A surface that mixes acidic and basic side chains with exposed backbone and patches of hydrocarbon poses a chemical problem: a binder must cover the greasy parts while compensating each polar group for the water it displaces. Here that surface belongs to a DUF2325 domain-containing protein from Bacillota, and the binder is an antibody Fv.

Target: MSVVIVGGHDRMVARYKKICKSYKCKVKVFTQMRADFNKQIGSPDVLVLFTSTVSHKMVRCALDEVDSDRTDIVRCHTSSGTALTEILEECCCKCSKCGGKCDGESA

Starting design: VH: QVQLVQSGAEVKKPGASVKVSCKASGYIFTSNQIHWVRQAPGQGLEWMGRITIGFGTAKYAPRLQDRVTMTRDTSTSTVYMELSSLRSEDTAVYYCARLDNKTKILYWGQGTTVTVSS VL: DVVMTQSPLSLPVTLGQPASISCKSSQSFLQMYAYNFLHWFQQRPGQSPRRLIYKVSNRDSGVPDRFSGSGSGTDFTLKISRVEAEDVGVYYCMQSVQLPRTFGQGTRLEIK

Backbone model:
């Protein structure tokens, strides 16, 4: 499962990556605008927008690259590790009371 | 080419359940979302929900959340939408839809007519 | 829910003339951090819907260039520069900003 995170604080990048790794997710984190930002986003399974820390320019650029029929787009006002964990629980885990269990099986 | 083939028309009584299938072909099934949309006779389109194929996670329209269940069977490349406690207002054509990542075309199933009559 | 309101609901047009369909949202796409997740669908008589335009202004593969979309915020427009007989059908806007996804009521385009 691939995840792109747009926004958040620079100091949280390692924590975001660690959280995503615990859900067996590949992650790219973009806390600041970059010259080739649009090419690096790709077509993730989940796009997380931490809206309190992101410019409208970054949001527009990210949204221009994804398709909502391919990518789950999650807008979250806060950018905490707890917020990311809750997002990944909803997106990655299927079982009732998942508890960190993610069905990584492909068909 | 991606092709979505849905199960045949159904006639149901109020209070029953219906389960509509949508079979994908020509693709590895696990990397895409399948969306369900319905259309009552002479009316517009209503989004019902979507299921991810990889993890089988679903999100539903709140209006239907307590009556709709979406599942997938990766061994048969098929997704299912089940609607319970049927009412006459559920009479509609039910569509599944899926994006082909190569062509960027949003493909639709042929539709499944569900008629709920007393 | 985000409510999408189309106008007109019925649009009789003479062949070769332009057509314009309006779609208004109950909430600004800018305020929802969704900018351009407004899409247009065509449903010809007796057929499944077909996406024409995604993200306001991008034509899907195989869609003729006489179809164009524009707009931002709350106001979006689908235009057909020269209506042809094959354009008869119902047109829907849809937002994919937040769940549930919601469609406009539809605009029935008919040849006069």
């Amino acid at each position: 499962m691939s995840v792109v995170i747009v926004g958040g604080h620079d100091r949280m990048v390692a924590r975001y990556k660690k959280i995503c790794k615990s859900y067996k997710c590949k992650v790219k984190v973009f806390t600041q605008m970059r010259a080739d930002f649009n090419k690096q986003i790709g077509s993730p399974d989940v796009l997380v927008l931490f809206t309190s820390t992101v410019s409208h320019k970054m949001v527009r650029c990210a949204l221009d690259e994804v398709d909502s029929d391919r990518t789950d787009i999650v807008r979250c006002h806060t950018s905490s590790g707890t917020a990311l964990t809750e997002i990944l629980e909803e997106c990655c885990c299927k079982c009732s009371k998942c508890g960190g269990k993610c069905d990584g099986e492909s068909a | 080419q991606v092709q979505l083939v849905q199960s045949g028309a159904e006639v149901k009584k109020p209070g029953a359940s219906v389960k509509v299938s949508c079979k994908a072909s020509g693709y590895i099934f696990t990397s895409n979302q399948i969306h369900w949309v319905r259309q009552a006779p002479g009316q517009g389109l209503e989004w019902m929900g979507r299921i991810t194929i990889g993890f089988g996670t679903a999100k539903y329209a709140p209006r239907l959340q307590d009556r709709v269940t979406m599942t997938r069977d990766t061994s048969t490349s098929t997704v299912y939408m089940e609607l319970s406690s049927l009412r006459s207002e559920d009479t509609a054509v039910y569509y599944c839809a899926r994006l082909d990542n190569k062509t960027k075309i949003l493909y639709w199933g042929q539709g499944t007519t569900v008629t709920v009559s007393s | 829910d985000v409510v999408m309101t189309q106008s007109p609901l019925s649009l009789p047009v003479t062949l070769g003339q332009p057509a314009s369909i309006s779609c208004k949202s109950s909430q600004s796409f800018l305020q929802m951090y969704a900018y351009n997740f407004l899409h247009w669908f065509q449903q010809r008589p007796g057929q499944s819907p077909r996406r024409l335009i995604y993200k306001v202004s991008n034509r899907d593969s195989g869609v003729p260039d006489r179809f164009s979309g524009s707009g931002s915020g709350t106001d979006f427009t689908l235009k057909i520069s020269r209506v042809e007989a094959e354009d008869v059908g119902v047109y829907y806007c849809m937002q994919s900003v937040q769940l549930p996804r919601t469609f406009g009521q539809g605009t029935r385009l008919e040849i006069k």

Nothing was measured in a laboratory: the structures are computed, and each effect is judged from the predicted interface. Antibody residues are marked VH or VL and numbered sequentially along each chain; unmarked residues are the target's. Each trial is compared with the working design, the best so far.

Q: What follows from VH T52N in CDR-H2 together with VL F37I in CDR-L1?

A: The pair is predicted to be harmful and is dropped. VH T52 only grazes D72, whereas VL F37 rests against L63, S68 and I73. Losing that broad ring is a plausible cause, but the variant cannot be placed reliably, and neither replacement is tested alone.

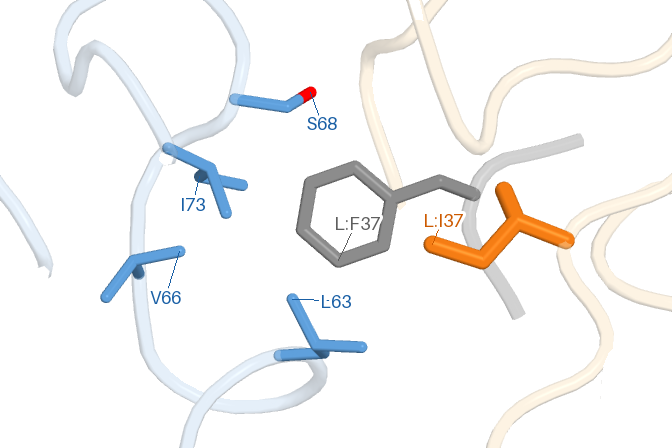
VL F37I beside L63, V66, S68 and I73, with the old side chain gray, the new one orange and target residues blue. These views use one predicted model apiece and draw its polar contacts as dashes; only those that persist from model to model count as bonds in the text.

Q: How does VL R101Q, in CDR-L3, fare?

A: It is expected to reduce affinity and is not kept. The arginine hydrogen-bonds to the backbone and side chain of S68 and forms a salt bridge with D69. No dependable structure emerges for the variant, but glutamine's lack of charge probably matters beside this acidic loop.

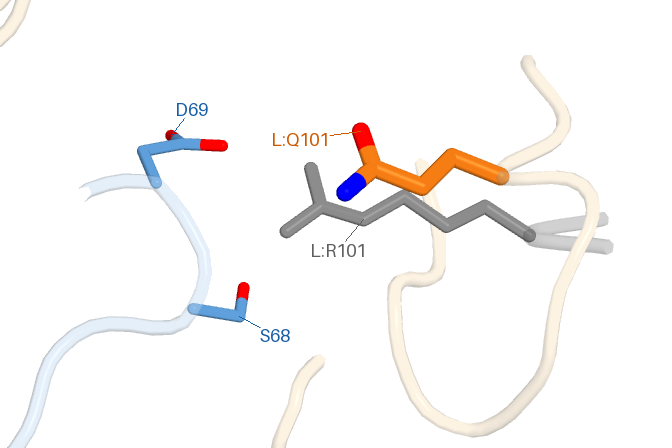
VL R101Q with S68 and D69.

Q: What do VL L30M and VL H39Y, both in CDR-L1, do together?

A: They are predicted to be harmless but no improvement, so the working design stands. Neither residue at VL position 30 holds a lasting target contact. The tyrosine hydrogen-bonds to S68, which the histidine only brushed, and the binder shifts. An added hydrogen bond need not bring a net gain.

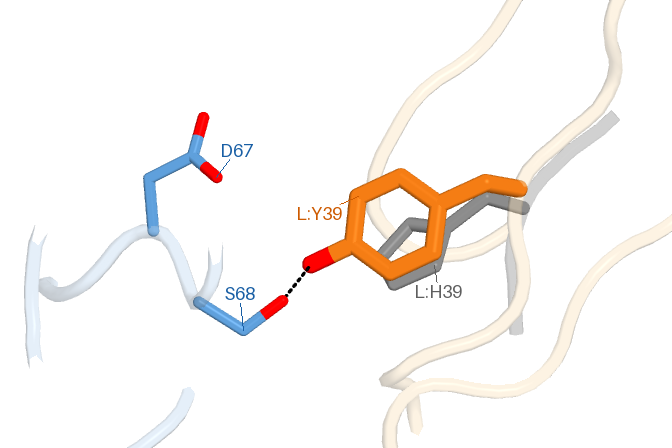
VL H39Y with D67 and S68.

Q: What happens with VL L30I and VL A34G in the same loop?

A: This variant is predicted to bind far better and becomes the working design. VL position 30 still has no stable contact, and the glycine, like the alanine, just skims L63 and R75. However, the binder shifts, and VL Y35 now lies against V59 and L63. The loop may settle more snugly on the target helix, though the two replacements' contributions cannot be separated.

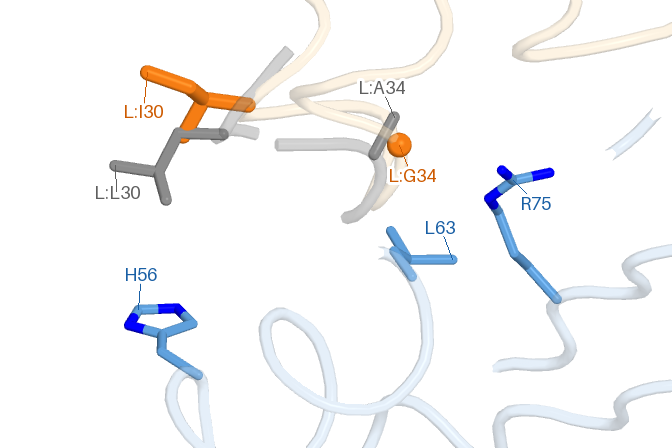
VL A34G and VL L30I with H56, L63 and R75.

Q: What is the effect of VL Y33D, also in CDR-L1?

A: A large loss of affinity is expected, and it is rejected. The tyrosine covers T51, H56, V59 and R75 and makes a backbone hydrogen bond to R75. The variant's placement is uncertain, but a small, charged aspartate is unlikely to substitute for that aromatic surface.

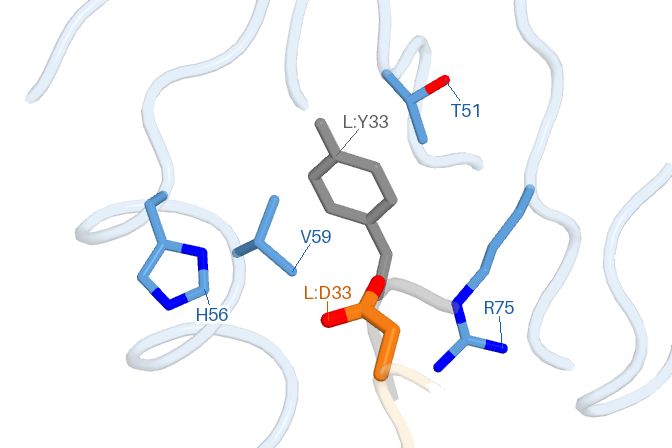
VL Y33D with T51, H56, V59 and R75.

Q: And VL Y35P, two residues along?

A: It is predicted to bind worse and is set aside. The tyrosine spans V59, R60 and L63 on the helix, while proline reaches only R60. The lost hydrophobic contact probably explains the result, and proline may also constrain the loop.

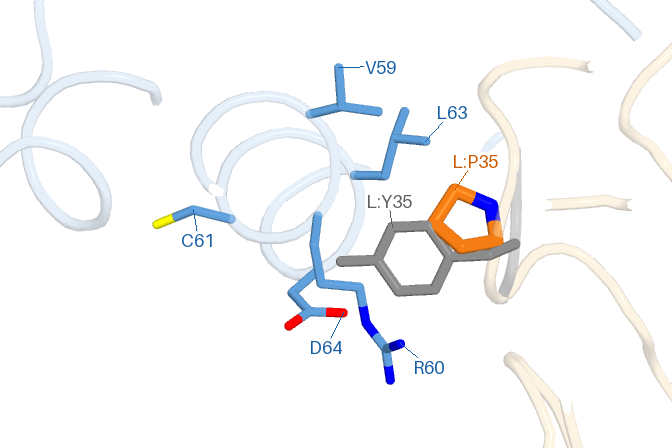
VL Y35P with V59, R60, L63 and D64.

Q: What does VL V97Y do in CDR-L3?

A: The replacement is predicted to be very harmful and is dropped. The valine hydrogen-bonds to R75 through backbone, which tyrosine could in principle also do. The bulky ring may not fit, although there is no trustworthy structure to confirm this.

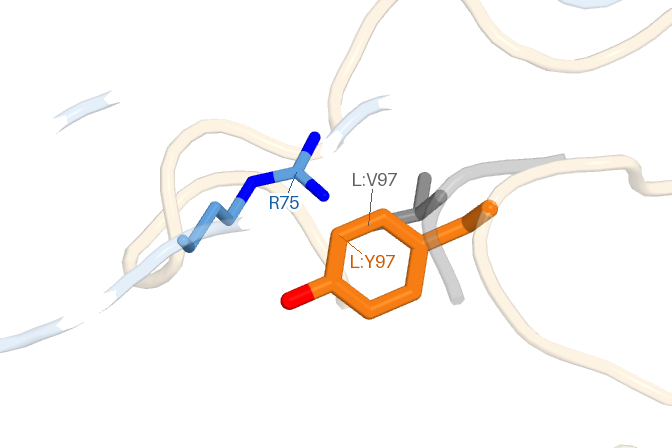
VL V97Y with R75.

Q: How does the design respond to VH T30L in CDR-H1?

A: Predicted binding is far worse, so threonine stays. It makes only glancing contact with R70, and the variant has no reliable placement. The contacts do not explain so large an effect.

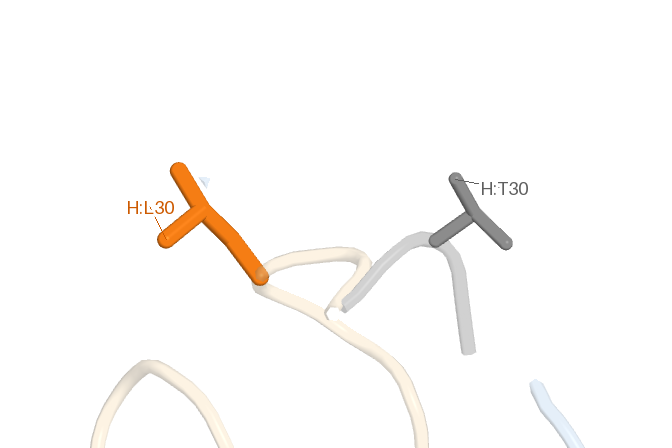
VH T30L, with the variant overlaid on the earlier design's pose and no target residue near enough to draw.

Q: What comes of pairing VH R50N in CDR-H2 with VL N36M in CDR-L1?

A: Together they are expected to reduce affinity sharply, and neither is kept. VH R50 forms a salt bridge with D72, and VL N36 hydrogen-bonds to D64. Asparagine lacks the charge and methionine the donor, so either loss could contribute; the new complex is too uncertain to inspect.

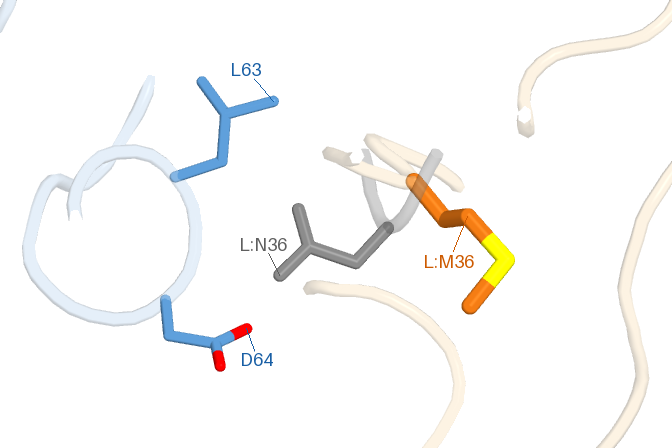
VL N36M with L63 and D64, the variant overlaid on the earlier design's pose.

Q: What about VH L99N in CDR-H3?

A: Predicted binding is about unchanged, and the working design keeps leucine. That side chain lies against D67 and D69; asparagine maintains the D69 contact and hydrogen-bonds to D67. The polar bond may roughly repay the lost packing.

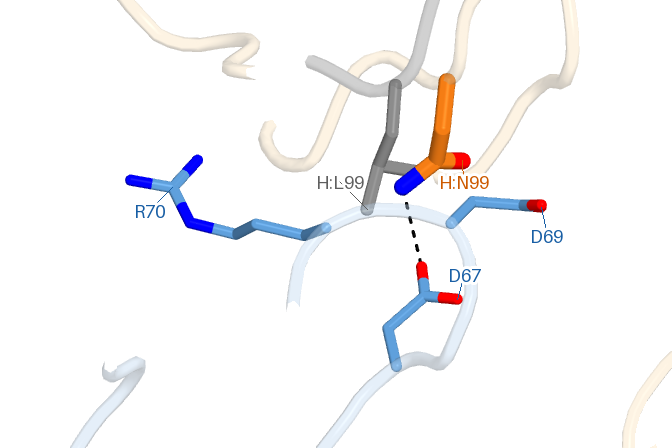
VH L99N with D67, D69 and R70.

Q: What results from VH L106D, also in CDR-H3?

A: It is predicted to be strongly harmful and is discarded. Leucine sits at the edge of contact with D69, whereas aspartate holds no lasting contact and the binder adopts a different pose. Repulsion from the acidic target loop is a reasonable inference.

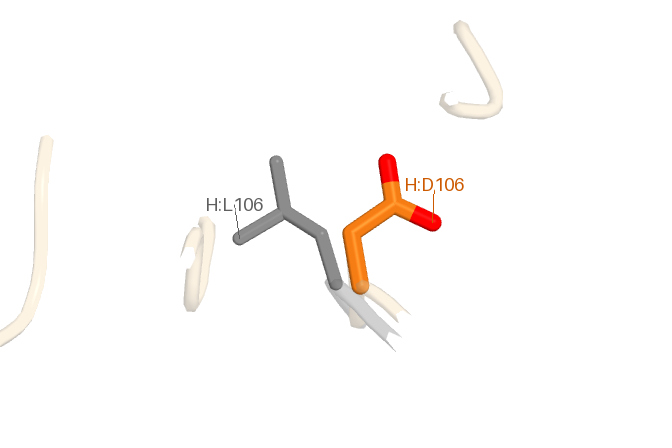
VH L106D, with the old binder overlaid on the new pose and no target residue near enough to draw.

Q: How do VH T57I in CDR-H2 and VL R101H in CDR-L3 fare together?

A: The variant is predicted to bind much worse and is not adopted. Isoleucine touches C93 as threonine did, but histidine loses the arginine's bonds to D69 and the S68 backbone. The binder shifts, and VL Y35 leaves L63. Given the VL R101Q trial, losing arginine is the likelier cause, though it is not isolated here.

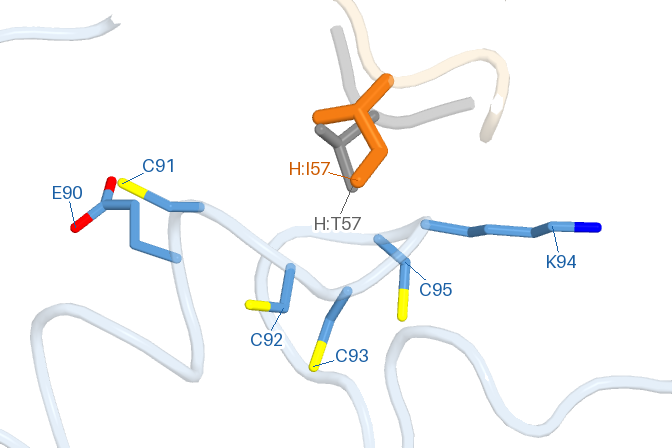
VH T57I with the target stretch from E90 to C95.

Q: What does VH Q33F do in CDR-H1?

A: It is expected to enhance affinity and enters the working design. Glutamine's hydrogen bond to D72 gives way to a ring lying along D69, R70, T71 and D72, and VH H35 gains a hydrogen bond to D69. Even charged residues offer backbone and methylene surfaces, and covering them seems to outweigh the lost bond.

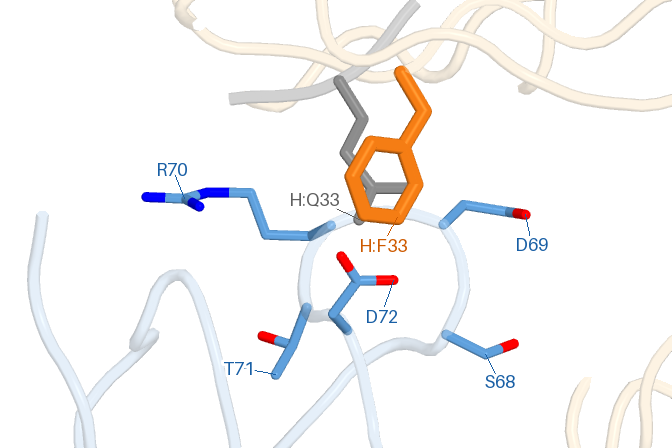
VH Q33F with the target stretch from S68 to D72.

Q: What is the effect of VH F29D in the same loop?

A: The replacement is predicted to be helpful and is carried forward. Phenylalanine had no persistent target contact, while aspartate just reaches R70, and VH F33 gains a backbone-to-backbone hydrogen bond with D69. Attraction to the arginine or a small loop adjustment could be responsible.

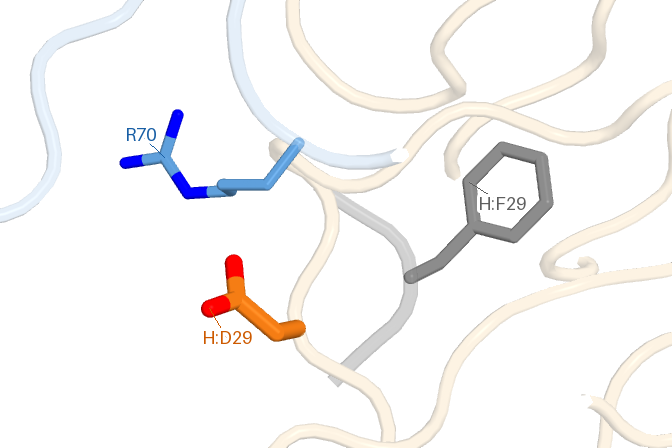
VH F29D with R70, the old binder overlaid on the new pose.

Q: How does VL N36L, in CDR-L1, turn out?

A: Weaker binding is predicted, so asparagine stays. By now it only brushes D64, and leucine makes no sustained contact. Neighbouring VL Y35 loses its hydrogen bond to H56 and its packing against H56 and V59, suggesting that asparagine helps position the loop.

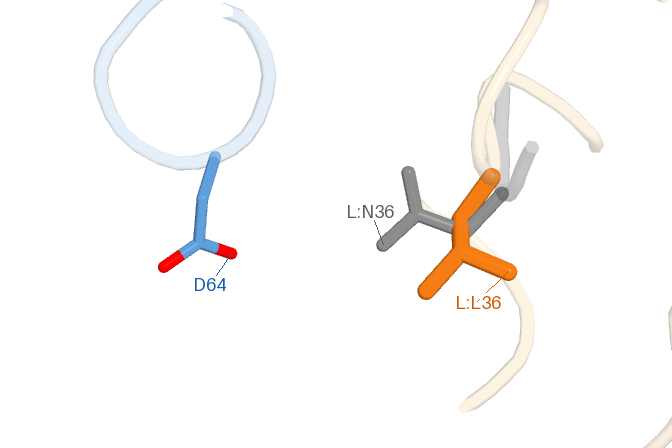
VL N36L with D64.

The best design overall carries VL L30I, VL A34G, VH Q33F and VH F29D, and is predicted to bind far better than the start, with a confidently modelled interface.

Final design: VH: QVQLVQSGAEVKKPGASVKVSCKASGYIDTSNFIHWVRQAPGQGLEWMGRITIGFGTAKYAPRLQDRVTMTRDTSTSTVYMELSSLRSEDTAVYYCARLDNKTKILYWGQGTTVTVSS VL: DVVMTQSPLSLPVTLGQPASISCKSSQSFIQMYGYNFLHWFQQRPGQSPRRLIYKVSNRDSGVPDRFSGSGSGTDFTLKISRVEAEDVGVYYCMQSVQLPRTFGQGTRLEIK

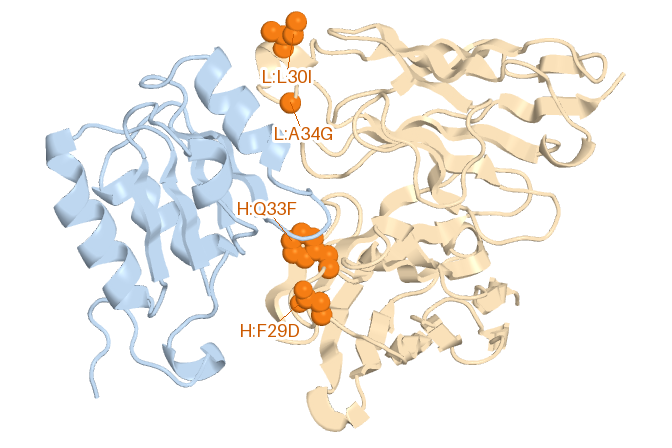
The whole final complex, with the target pale blue, the binder pale orange and side chains that differ from the start as orange spheres.

The predictions favor aromatic coverage combined with matched charges. VL Y33 and VL Y35 cover the helix around H56 and V59, VL F37 lies over L63 and I73, and VH F33 follows the stretch from S68 to D72. Arginine suits VL position 101, which pairs with D69 alongside VL R51, while VH R50 and VH K59 meet D72. Backbone hydrogen bonds from VL M32, VL Y33 and VL V97 hold R75.

Around this core, the predictions prefer VL I30 with VL G34, asparagine at VL position 36, and VH D29 beside VH T30, while VH position 99 accepts leucine or asparagine. They argue against removing the CDR-L1 tyrosines, giving up the positive charge of VL R101, putting a bulky ring at VL position 97, or placing an acid at VH position 106 near the target's acidic loop.